# Mutating a minibinder against a Pseudonocardiaceae HD domain protein

The starting design was a 64-residue, two-helix minibinder lying across an HD domain-containing protein from Pseudonocardiaceae.

Target: MARRIAQAGGLFTPADRELAEAAAVLHDVGYAPDVVASGFHPVDGARYLEEQGFPDRLCALVARHSCAHSEAALREVSADLARWEDEKTAVRDALWWADMTTTPDGGLTTVADRIEEIRERYGPDDLVTASIGQARPELAAAVERTEERLRAVGLGQVVK

Starting binder: MTEEERKEFIRELREDLDEIFERWARLDSEAYRNMGSEGEREDFRQAKRSMKANLDDYLRRNGV

Predicted complex (target, then binder):
């Protein structure tokens, strides 16, 4: 994931590239035993990073990663997420793109195959399966916008 | 950000995550194995591997 962001570095200023790479490294920190609080890792991670003094924009990217608002709604924790702004920028779209086009083992995939892998792993009745299904249009749109931006700047080879 | 600010940011990130991974290795995993669905437990395992790999790659590329 962080490596895909680095390969897409031509989309960003040096500062935005650094922010996107750091967000890629940290986006799942809320799963860590010492960080878990509510059990909703986007918010748990963002709160931890804020307590550690990381920049507010980084915390918000972690909180909102990969359409977190869809899962928050189903878990009834949207109020906890509301304090973190979704910036809806190329940086945010690239974070979602890198997350949804990388397998957990670091291989390449498509957003469609990534979503189907999540659905198969969780099963048809799980909240996560419902959440990813509701998030699919927004996830696919963020991926498409990022891939269009990459092609526009001559980085189309990264899209593969 | 200045080069000094970038180096300090990377140092803090490494220090925080090193502490997290050290404690993750020693935490009683029984609490985690008994939490949630099999999908959630797999997410915990994947998140640990993925974050460690991302951190190692990030540190190597940024020369710290």
């Amino acid at each position: 994931m962080a490596r895909r962001i680095a390969q897409a570095g031509g989309l960003f200023t040096p500062a935005d590239r650094e922010l996107a790479e750091a967000a890629a490294v940290l986006h799942d920190v809320g799963y860590a035993p010492d960080v878990v609080a509510s059990g909703f890792h986007p918010v748990d991670g963002a709160r931890y990073l804020e307590e550690q003094g990381f920049p507010d924009r980084l915390c918000a990217l972690v909180a909102r990663h990969s359409c977190a608002h869809s899962e928050a709604a189903l878990r009834e924790v949207s109020a906890d997420l509301a304090r973190w702004e979704d910036e809806k920028t190329a940086v945010r779209d690239a974070l979602w793109w890198a997350d949804m086009t990388t397998t957990p083992d670091g291989g390449l995939t498509t957003v469609a195959d990534r979503i189907e892998e999540i659905r198969e792993r969780y099963g048809p009745d799980d909240l996560v399966t419902a959440s990813i299904g509701q998030a699919r249009p927004e996830l696919a749109a963020a991926v498409e916008r990022t891939e269009e931006r990459l092609r526009a700047v001559g980085l189309g080879q990264v899209v593969k | 950000m200045t080069e000094e600010e970038r180096k300090e940011f990377i140092r803090e990130l490494r220090e925080d995550l090193d502490e997290i991974f050290e404690r993750w290795a020693r935490l009683d995993s029984e609490a985690y194995r008994n939490m949630g669905s099999e999908g959630e437990r797999e997410d915990f395992r994947q998140a640990k591997r993925s974050m460690k790999a991302n951190l190692d790659d990030y540190l190597r590329r940024n020369g710290v």

The binder's first helix laid F9, L13 and L17 on a hydrophobic patch around target A22, L26 and F54, with W24 against target Y31, A32 and P33. Its second helix ran from target R121 and Y122, past V25, to the target's N-terminal region.

All structures and outcomes here were model predictions, plausible but untested. Each mutant was compared with the parent sequence, meaning the best design up to that point. Residues belong to the binder unless marked as the target's.

## 1. L13G/W24N/R61M

L13 touched target L26 and F54, W24 lay on target Y31, A32 and P33, and R61 paired with target E21. Against the parent sequence, this mutant was predicted to be a far poorer binder. No reliable pose emerged, probably because two hydrophobic anchors and a salt bridge went at once.

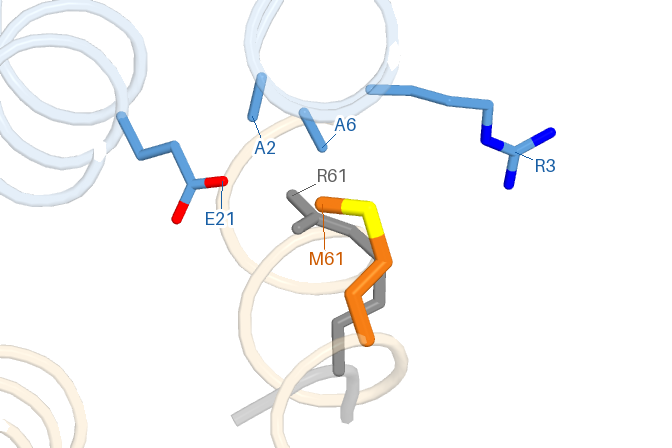
R61M near target A2, R3, A6 and E21, with the old side chain gray, the new one orange and target residues blue. Dashes in these pictures mark polar contacts in a single prediction; a bond that most other predictions lack is treated as absent in the text.

## 2. L55F/R61V

L55 rested on target V25, and R61 formed the salt bridge to target E21. The computed outcome was negative for binding. F55 kept its contact, while V61 touched only target A6. Losing the charge pair may have cost more than a new hydrogen bond from N62 to target E21 returned.

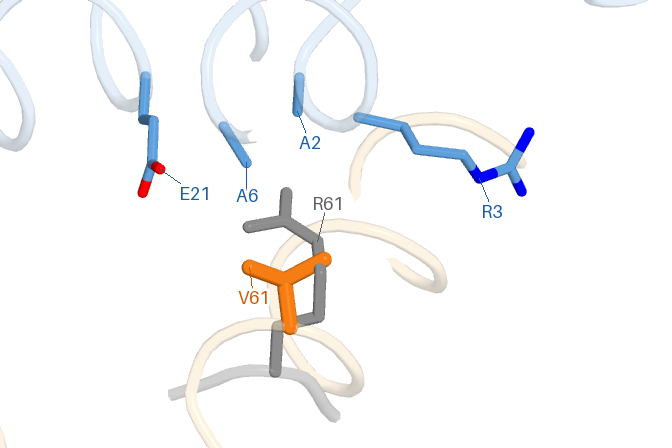
R61V near target A2, R3, A6 and E21.

## 3. L13F/D16K/E42V

L13 sat on target L26 and F54, D16 grazed target Y48, Q52 and F54, and E42 leaned on target R121. The modelled grip was looser than before. F13 added target A22 and V25, K16 hydrogen-bonded to target Q52's backbone, and V42 stayed on target R121. F9 lost target L58, so the larger ring perhaps crowded its neighbor.

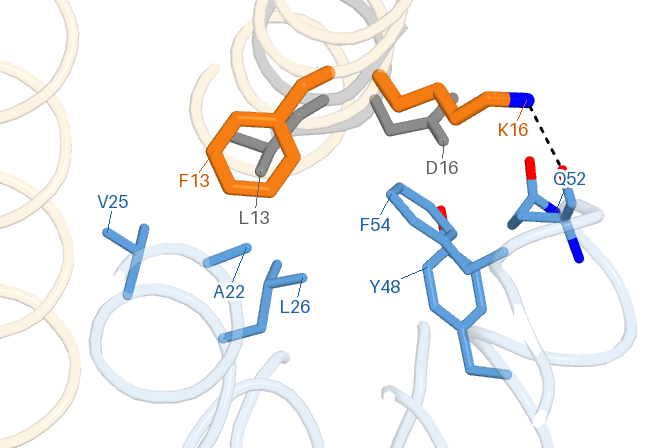
L13F and D16K near target A22, V25, L26, Y48, Q52 and F54.

## 4. F44M/S50P

F44 lay against target Y31, and S50 brushed target P104. The pair was predicted to make a better binder, and became the parent sequence. Both new residues kept the old contacts. Elsewhere, Y32 hydrogen-bonded to target Y31's backbone, M35 reached target V36 and R6 paired with target E18, while some second-helix packing disappeared. Flexible methionine may have let the binder settle differently, but neither mutation was tested alone.

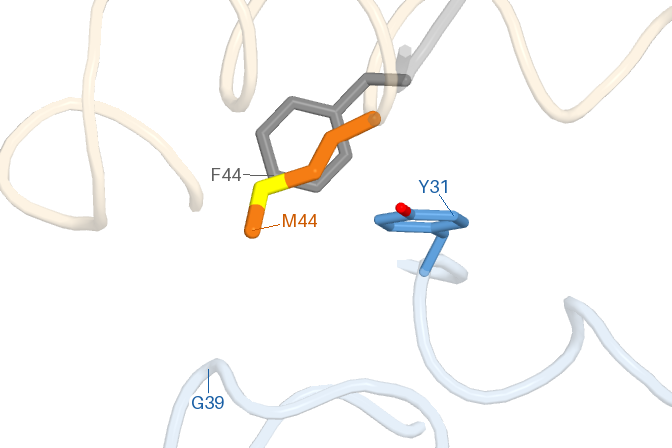
F44M near target Y31 and G39.

## 5. F9Y/R23K/L55Y

F9 nestled against target A22, F54 and L58, R23 paired with target D34, and L55 touched target V25. The computed effect on binding was strongly negative, with no dependable pose. Lysine preserved the charge, so I suspect the tyrosines, which brought hydroxyls to nonpolar surfaces.

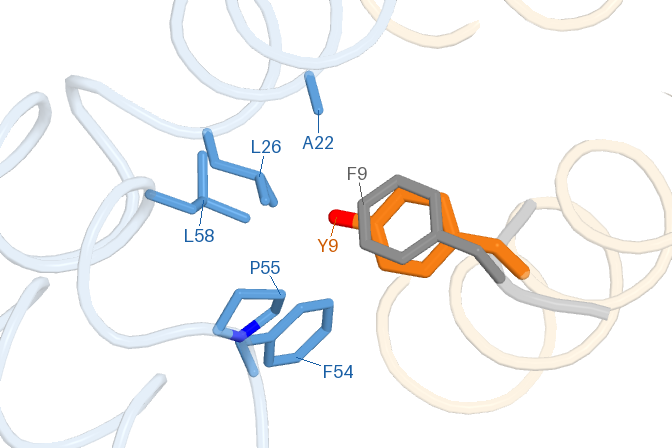
F9Y near target A22, L26, F54, P55 and L58.

## 6. D16M/D28E/A53R

D16 touched target Q52, while D28 and A53 had no stable partners. The predicted grip was tighter, and all three mutations were carried forward. M16 spread over target Y48, L49, Q52 and F54, plausibly suiting that largely hydrophobic surface better than a carboxylate. R53 hydrogen-bonded to target P104's backbone and lay against target D105, while E28 grazed target P33. The credit could not be divided.

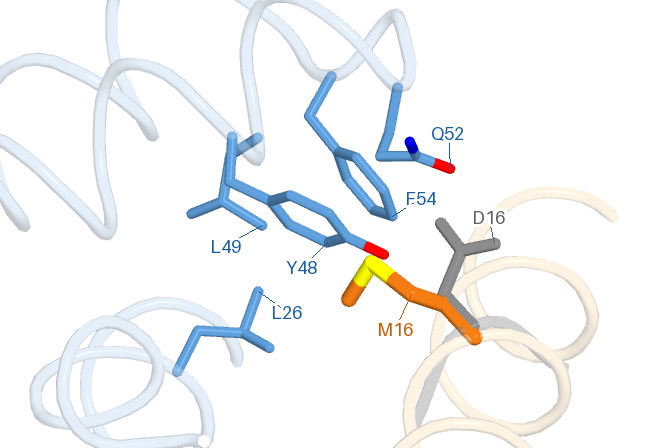
D16M near target L26, Y48, L49, Q52 and F54.

## 7. L13I/R53S/N54P

L13 touched target A22, L26 and F54. R53 bonded to target P104's backbone, and N54 to that of target M1 and A2. Against the parent sequence, this was predicted to be a much poorer binder. I13 kept its partners, but S53 and P54 lost those hydrogen bonds. Proline may also have distorted the helix.

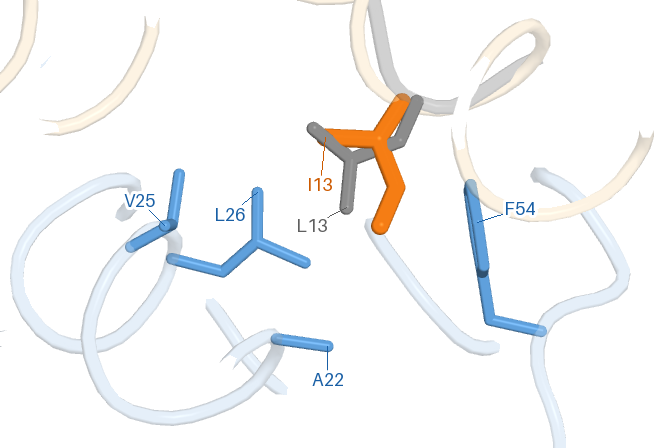
L13I near target A22, V25, L26 and F54.

## 8. W24F/N54H

W24 covered target Y31, A32 and P33, and N54 held the target's N-terminal backbone. Computed binding fell sharply, and no trustworthy pose was found. Phenylalanine offers less surface than tryptophan, and histidine places its polar atoms differently from asparagine; either could have been responsible.

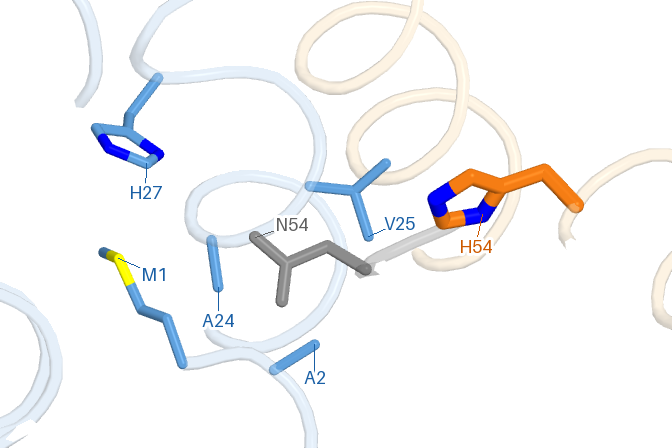
N54H, laid onto the parent's pose, near target M1, A2, A24, V25 and H27.

## 9. A31I/R53M/R61K

A31 touched target P33, R53 bonded to target P104's backbone, and R61 engaged target A2, A6 and E21. The modelled grip loosened. I31 lost its contact and M53 its hydrogen bond. K61 kept the salt bridge but dropped the backbone bond to target A2 and sat near the like-charged target R17. Charge alone may not replace arginine's hydrogen bonding.

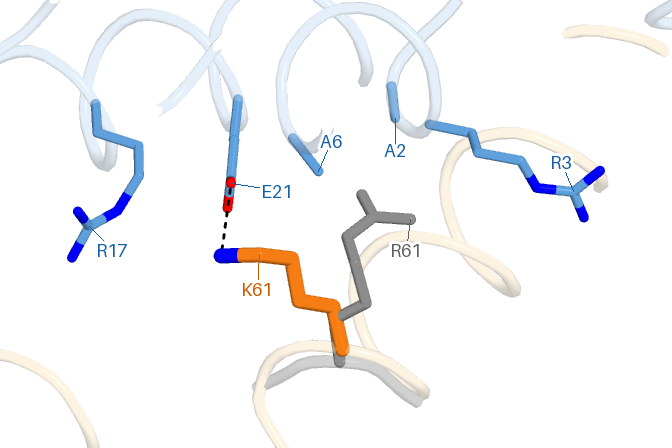
R61K near target A2, R3, A6, R17 and E21.

## 10. R6W/F9Y/R23E

R6 lay on target E18, F9 on target A22, F54 and L58, and R23 paired with target D34. The result was a far poorer predicted binder. W6 stayed on target E18, Y9 retained only target F54, and E23 faced target D34 with a like charge. Repulsion and thinner packing probably combined.

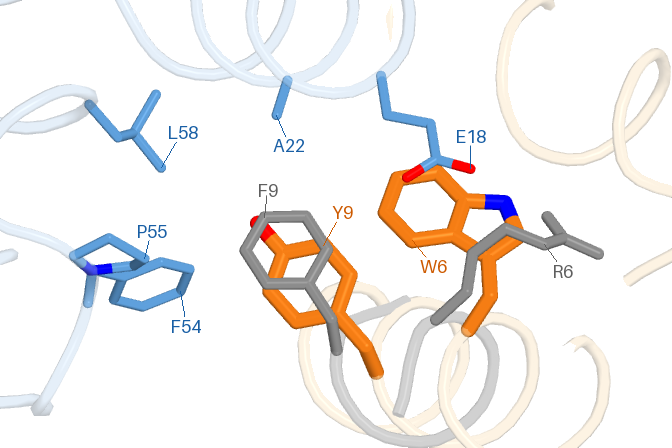
F9Y and R6W near target E18, A22, F54, P55 and L58.

## 11. D43Y/R53W/Y58A

D43 touched target Y31 and hydrogen-bonded to target Y122, R53 engaged target P104 and D105, and Y58 covered target E21 and V25. The computed outcome was strongly negative for binding, with no credible pose. Bulky rings at two polar sites, plus the loss of Y58's ring, likely undermined the second helix's whole contact face.

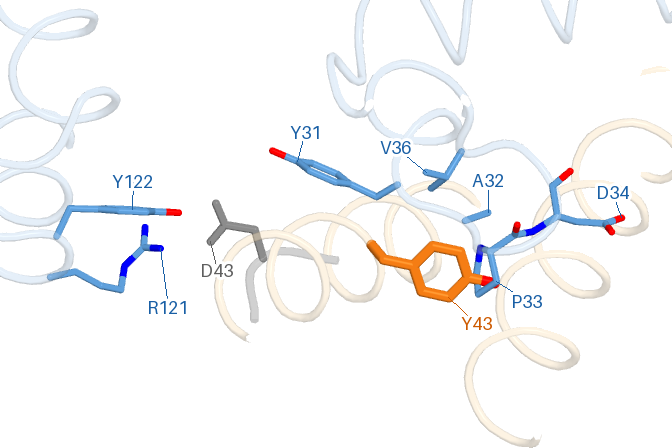
D43Y, laid onto the parent's pose, near target Y31, A32, P33, D34, V36, R121 and Y122.

## 12. M16E/Y32W/Y58P

M16 lay across target Y48, L49, Q52 and F54, Y32 bonded to target Y31's backbone, and Y58 covered target E21 and V25. The predicted grip was far looser, and the model could not place the binder reliably. Returning an acid to the hydrophobic patch, removing a hydroxyl and putting proline in a helix were all plausible causes.

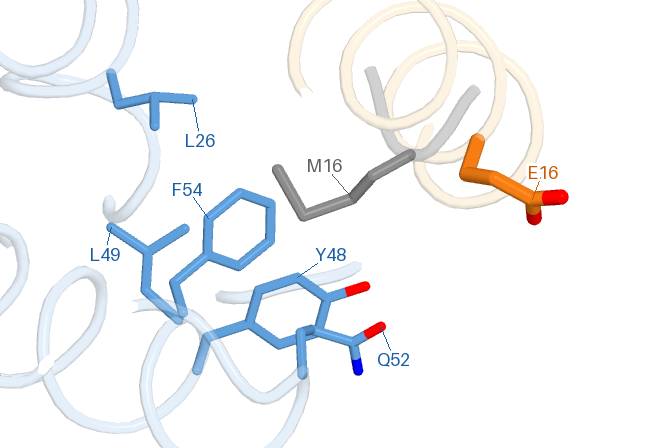
M16E, laid onto the parent's pose, near target L26, Y48, L49, Q52 and F54.

## 13. L13F/L17A/R49Y

L13 touched target A22, L26 and F54, L17 touched target L26, and R49 had no lasting contact. This was predicted to leave a much poorer binder. F13 again reached target V25, but A17 lost target L26 and Y49 found nothing. Extra bulk at 13 apparently could not make up for a gap at 17.

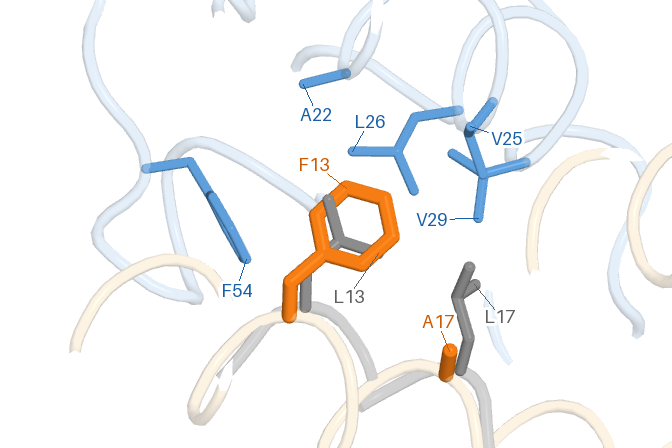
L13F and L17A near target A22, V25, L26, V29 and F54.

## 14. N34I/E42Q/L59A

None of the old residues contacted the target consistently. The computed outcome was positive for binding, and this became the parent sequence. I34 met target V36, Q42 lay on target R121, and A59 made no contact. G39 and D43 gained hydrogen bonds to target Y122 and Y31, respectively, though the first helix shed some packing. A firmer hold around the turn between the helices may explain the gain.

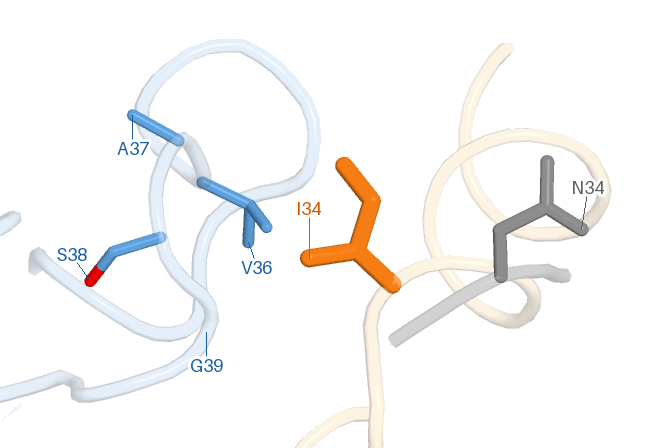
N34I, with the old binder laid onto the new pose, near target V36, A37, S38 and G39.

## 15. E4A/L13I

E4 had no steady partner, and L13 touched target L26 and F54. The modelled grip was about the same, so the parent sequence stayed. I13 kept both contacts, suggesting that a similarly sized aliphatic residue sufficed and that mutant 7 suffered mainly from its other mutations.

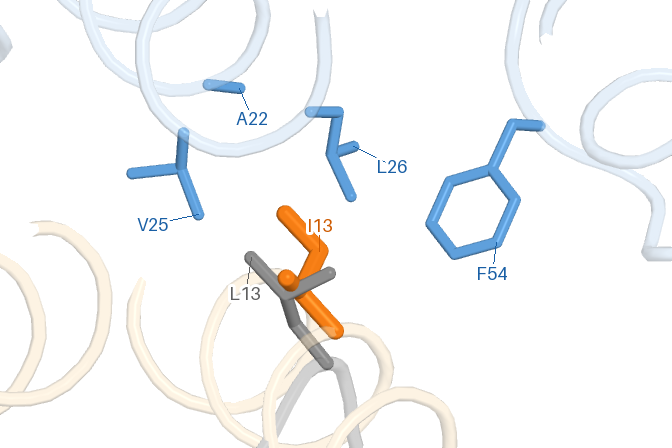
L13I near target A22, V25, L26 and F54.

## 16. I20L/R26E

I20 rested on target Y48, while R26 made no stable contact. The pair was predicted to leave binding essentially unchanged. L20 added target A32, D34 and V35, but G39 lost its bond to target Y122, possibly offsetting any benefit.

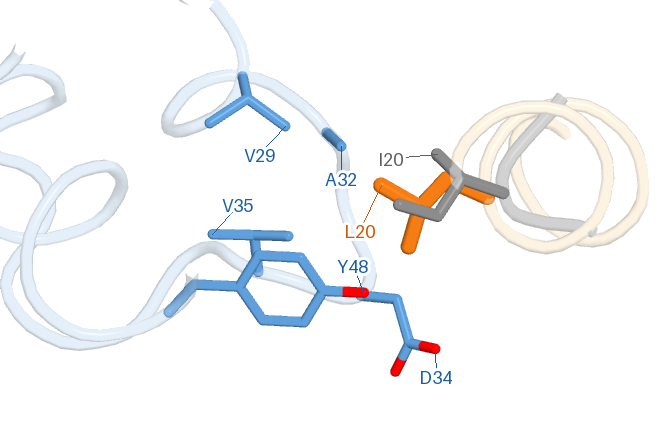
I20L near target V29, A32, D34, V35 and Y48.

## 17. I10V/I20L/L27G

I10 had no regular partner, I20 touched target Y48, and L27 touched target D34. The computed outcome was flat for binding. L20 again reached further, and G27 only skimmed target P33. Either L27 contributed little or L20 compensated.

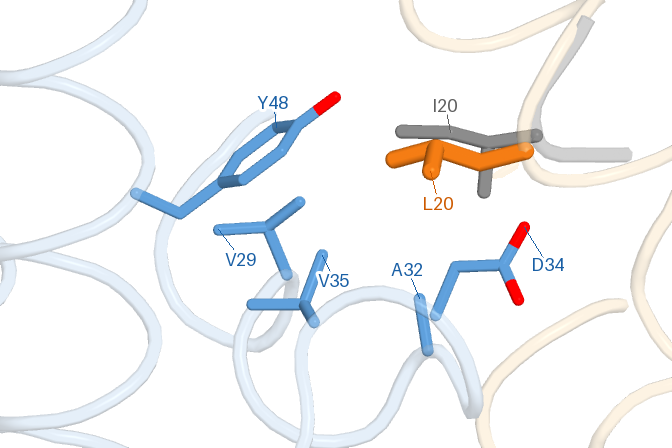
I20L near target V29, A32, D34, V35 and Y48.

## 18. E40A/Q46N

E40 paired with target R75 and touched target Y122, but also sat near target E71. Q46 had no steady contact. The predicted grip was neither tighter nor looser. A40 merely grazed target Y31 and Y122, so the lost attraction and the relieved repulsion may have cancelled.

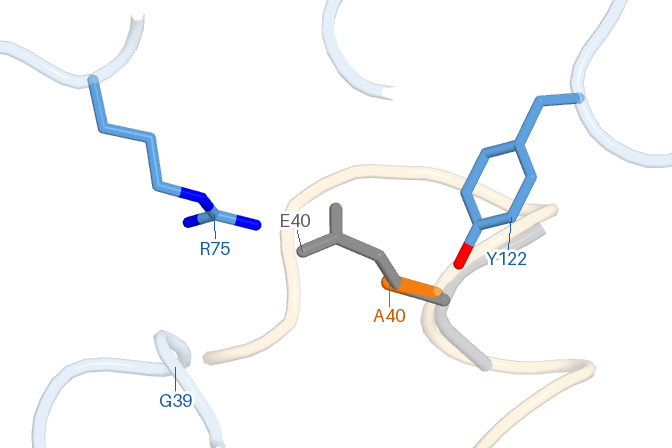
E40A near target G39, R75 and Y122.

## 19. I20L/E40A/Q46N

I20 touched target Y48, E40 lay by target E71, R75 and Y122, and Q46 had no stable partner. Against the parent sequence, predicted binding was again about unchanged. L20 spread onto target A32, D34 and V35, and A40 lost the salt bridge. Since the previous mutant was also flat, leucine's extra contacts apparently added little.

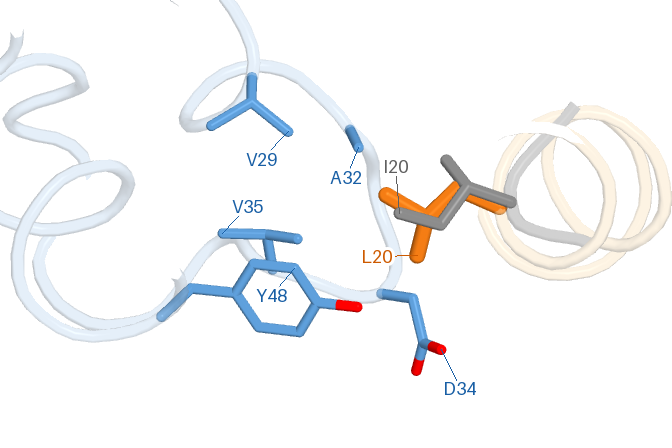
I20L near target V29, A32, D34, V35 and Y48.

## The resulting design

The best design was mutant 14, carrying D16M/D28E/N34I/E42Q/F44M/S50P/A53R/L59A. It was predicted to bind far better than the start, with a confidently modelled interface.

Final binder: MTEEERKEFIRELREMLDEIFERWARLESEAYRIMGSEGERQDMRQAKRPMKRNLDDYARRNGV

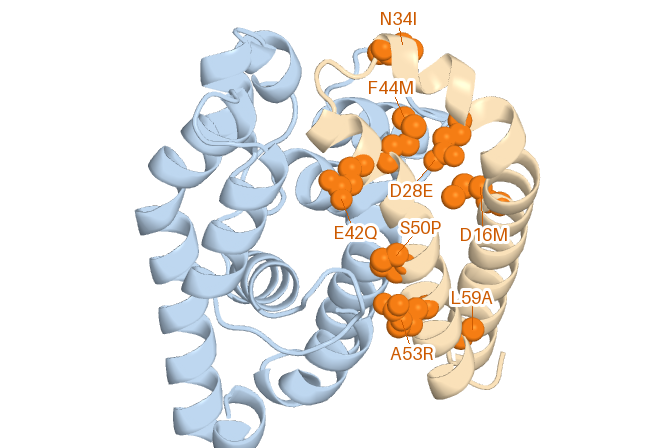
The final complex, with the target pale blue, the binder pale orange and side chains that differ from the start as orange spheres.

## What this target wants

Mutations always came in groups, so these preferences are inferences. The predictions favored a continuous hydrophobic face against target L26, Y48 and F54: phenylalanine at 9, leucine or isoleucine at 13 and 20, methionine at 16 and leucine at 17. Around target Y31, P33 and V36, they favored W24, with I34 and M44 nearby. L55 and Y58 covered target V25.

The favored polar contacts were R23 to target D34, D43 to target Y31, R121 and Y122, N54 to the target's N-terminal backbone, and R61 to target E21 and A2. Every mutant replacing R53 fared worse, although it had no steady contact in the final model. Positions 4, 10, 26, 27, 40 and 46 tolerated the substitutions tried.

The predictions argued against tyrosine at 9, phenylalanine at 13, charge at 16, an acid at 23, smaller residues at 17, 24 or 58, and proline at 54 or 58, though proline at 50 was accepted. Extra contacts alone did not guarantee better predicted binding.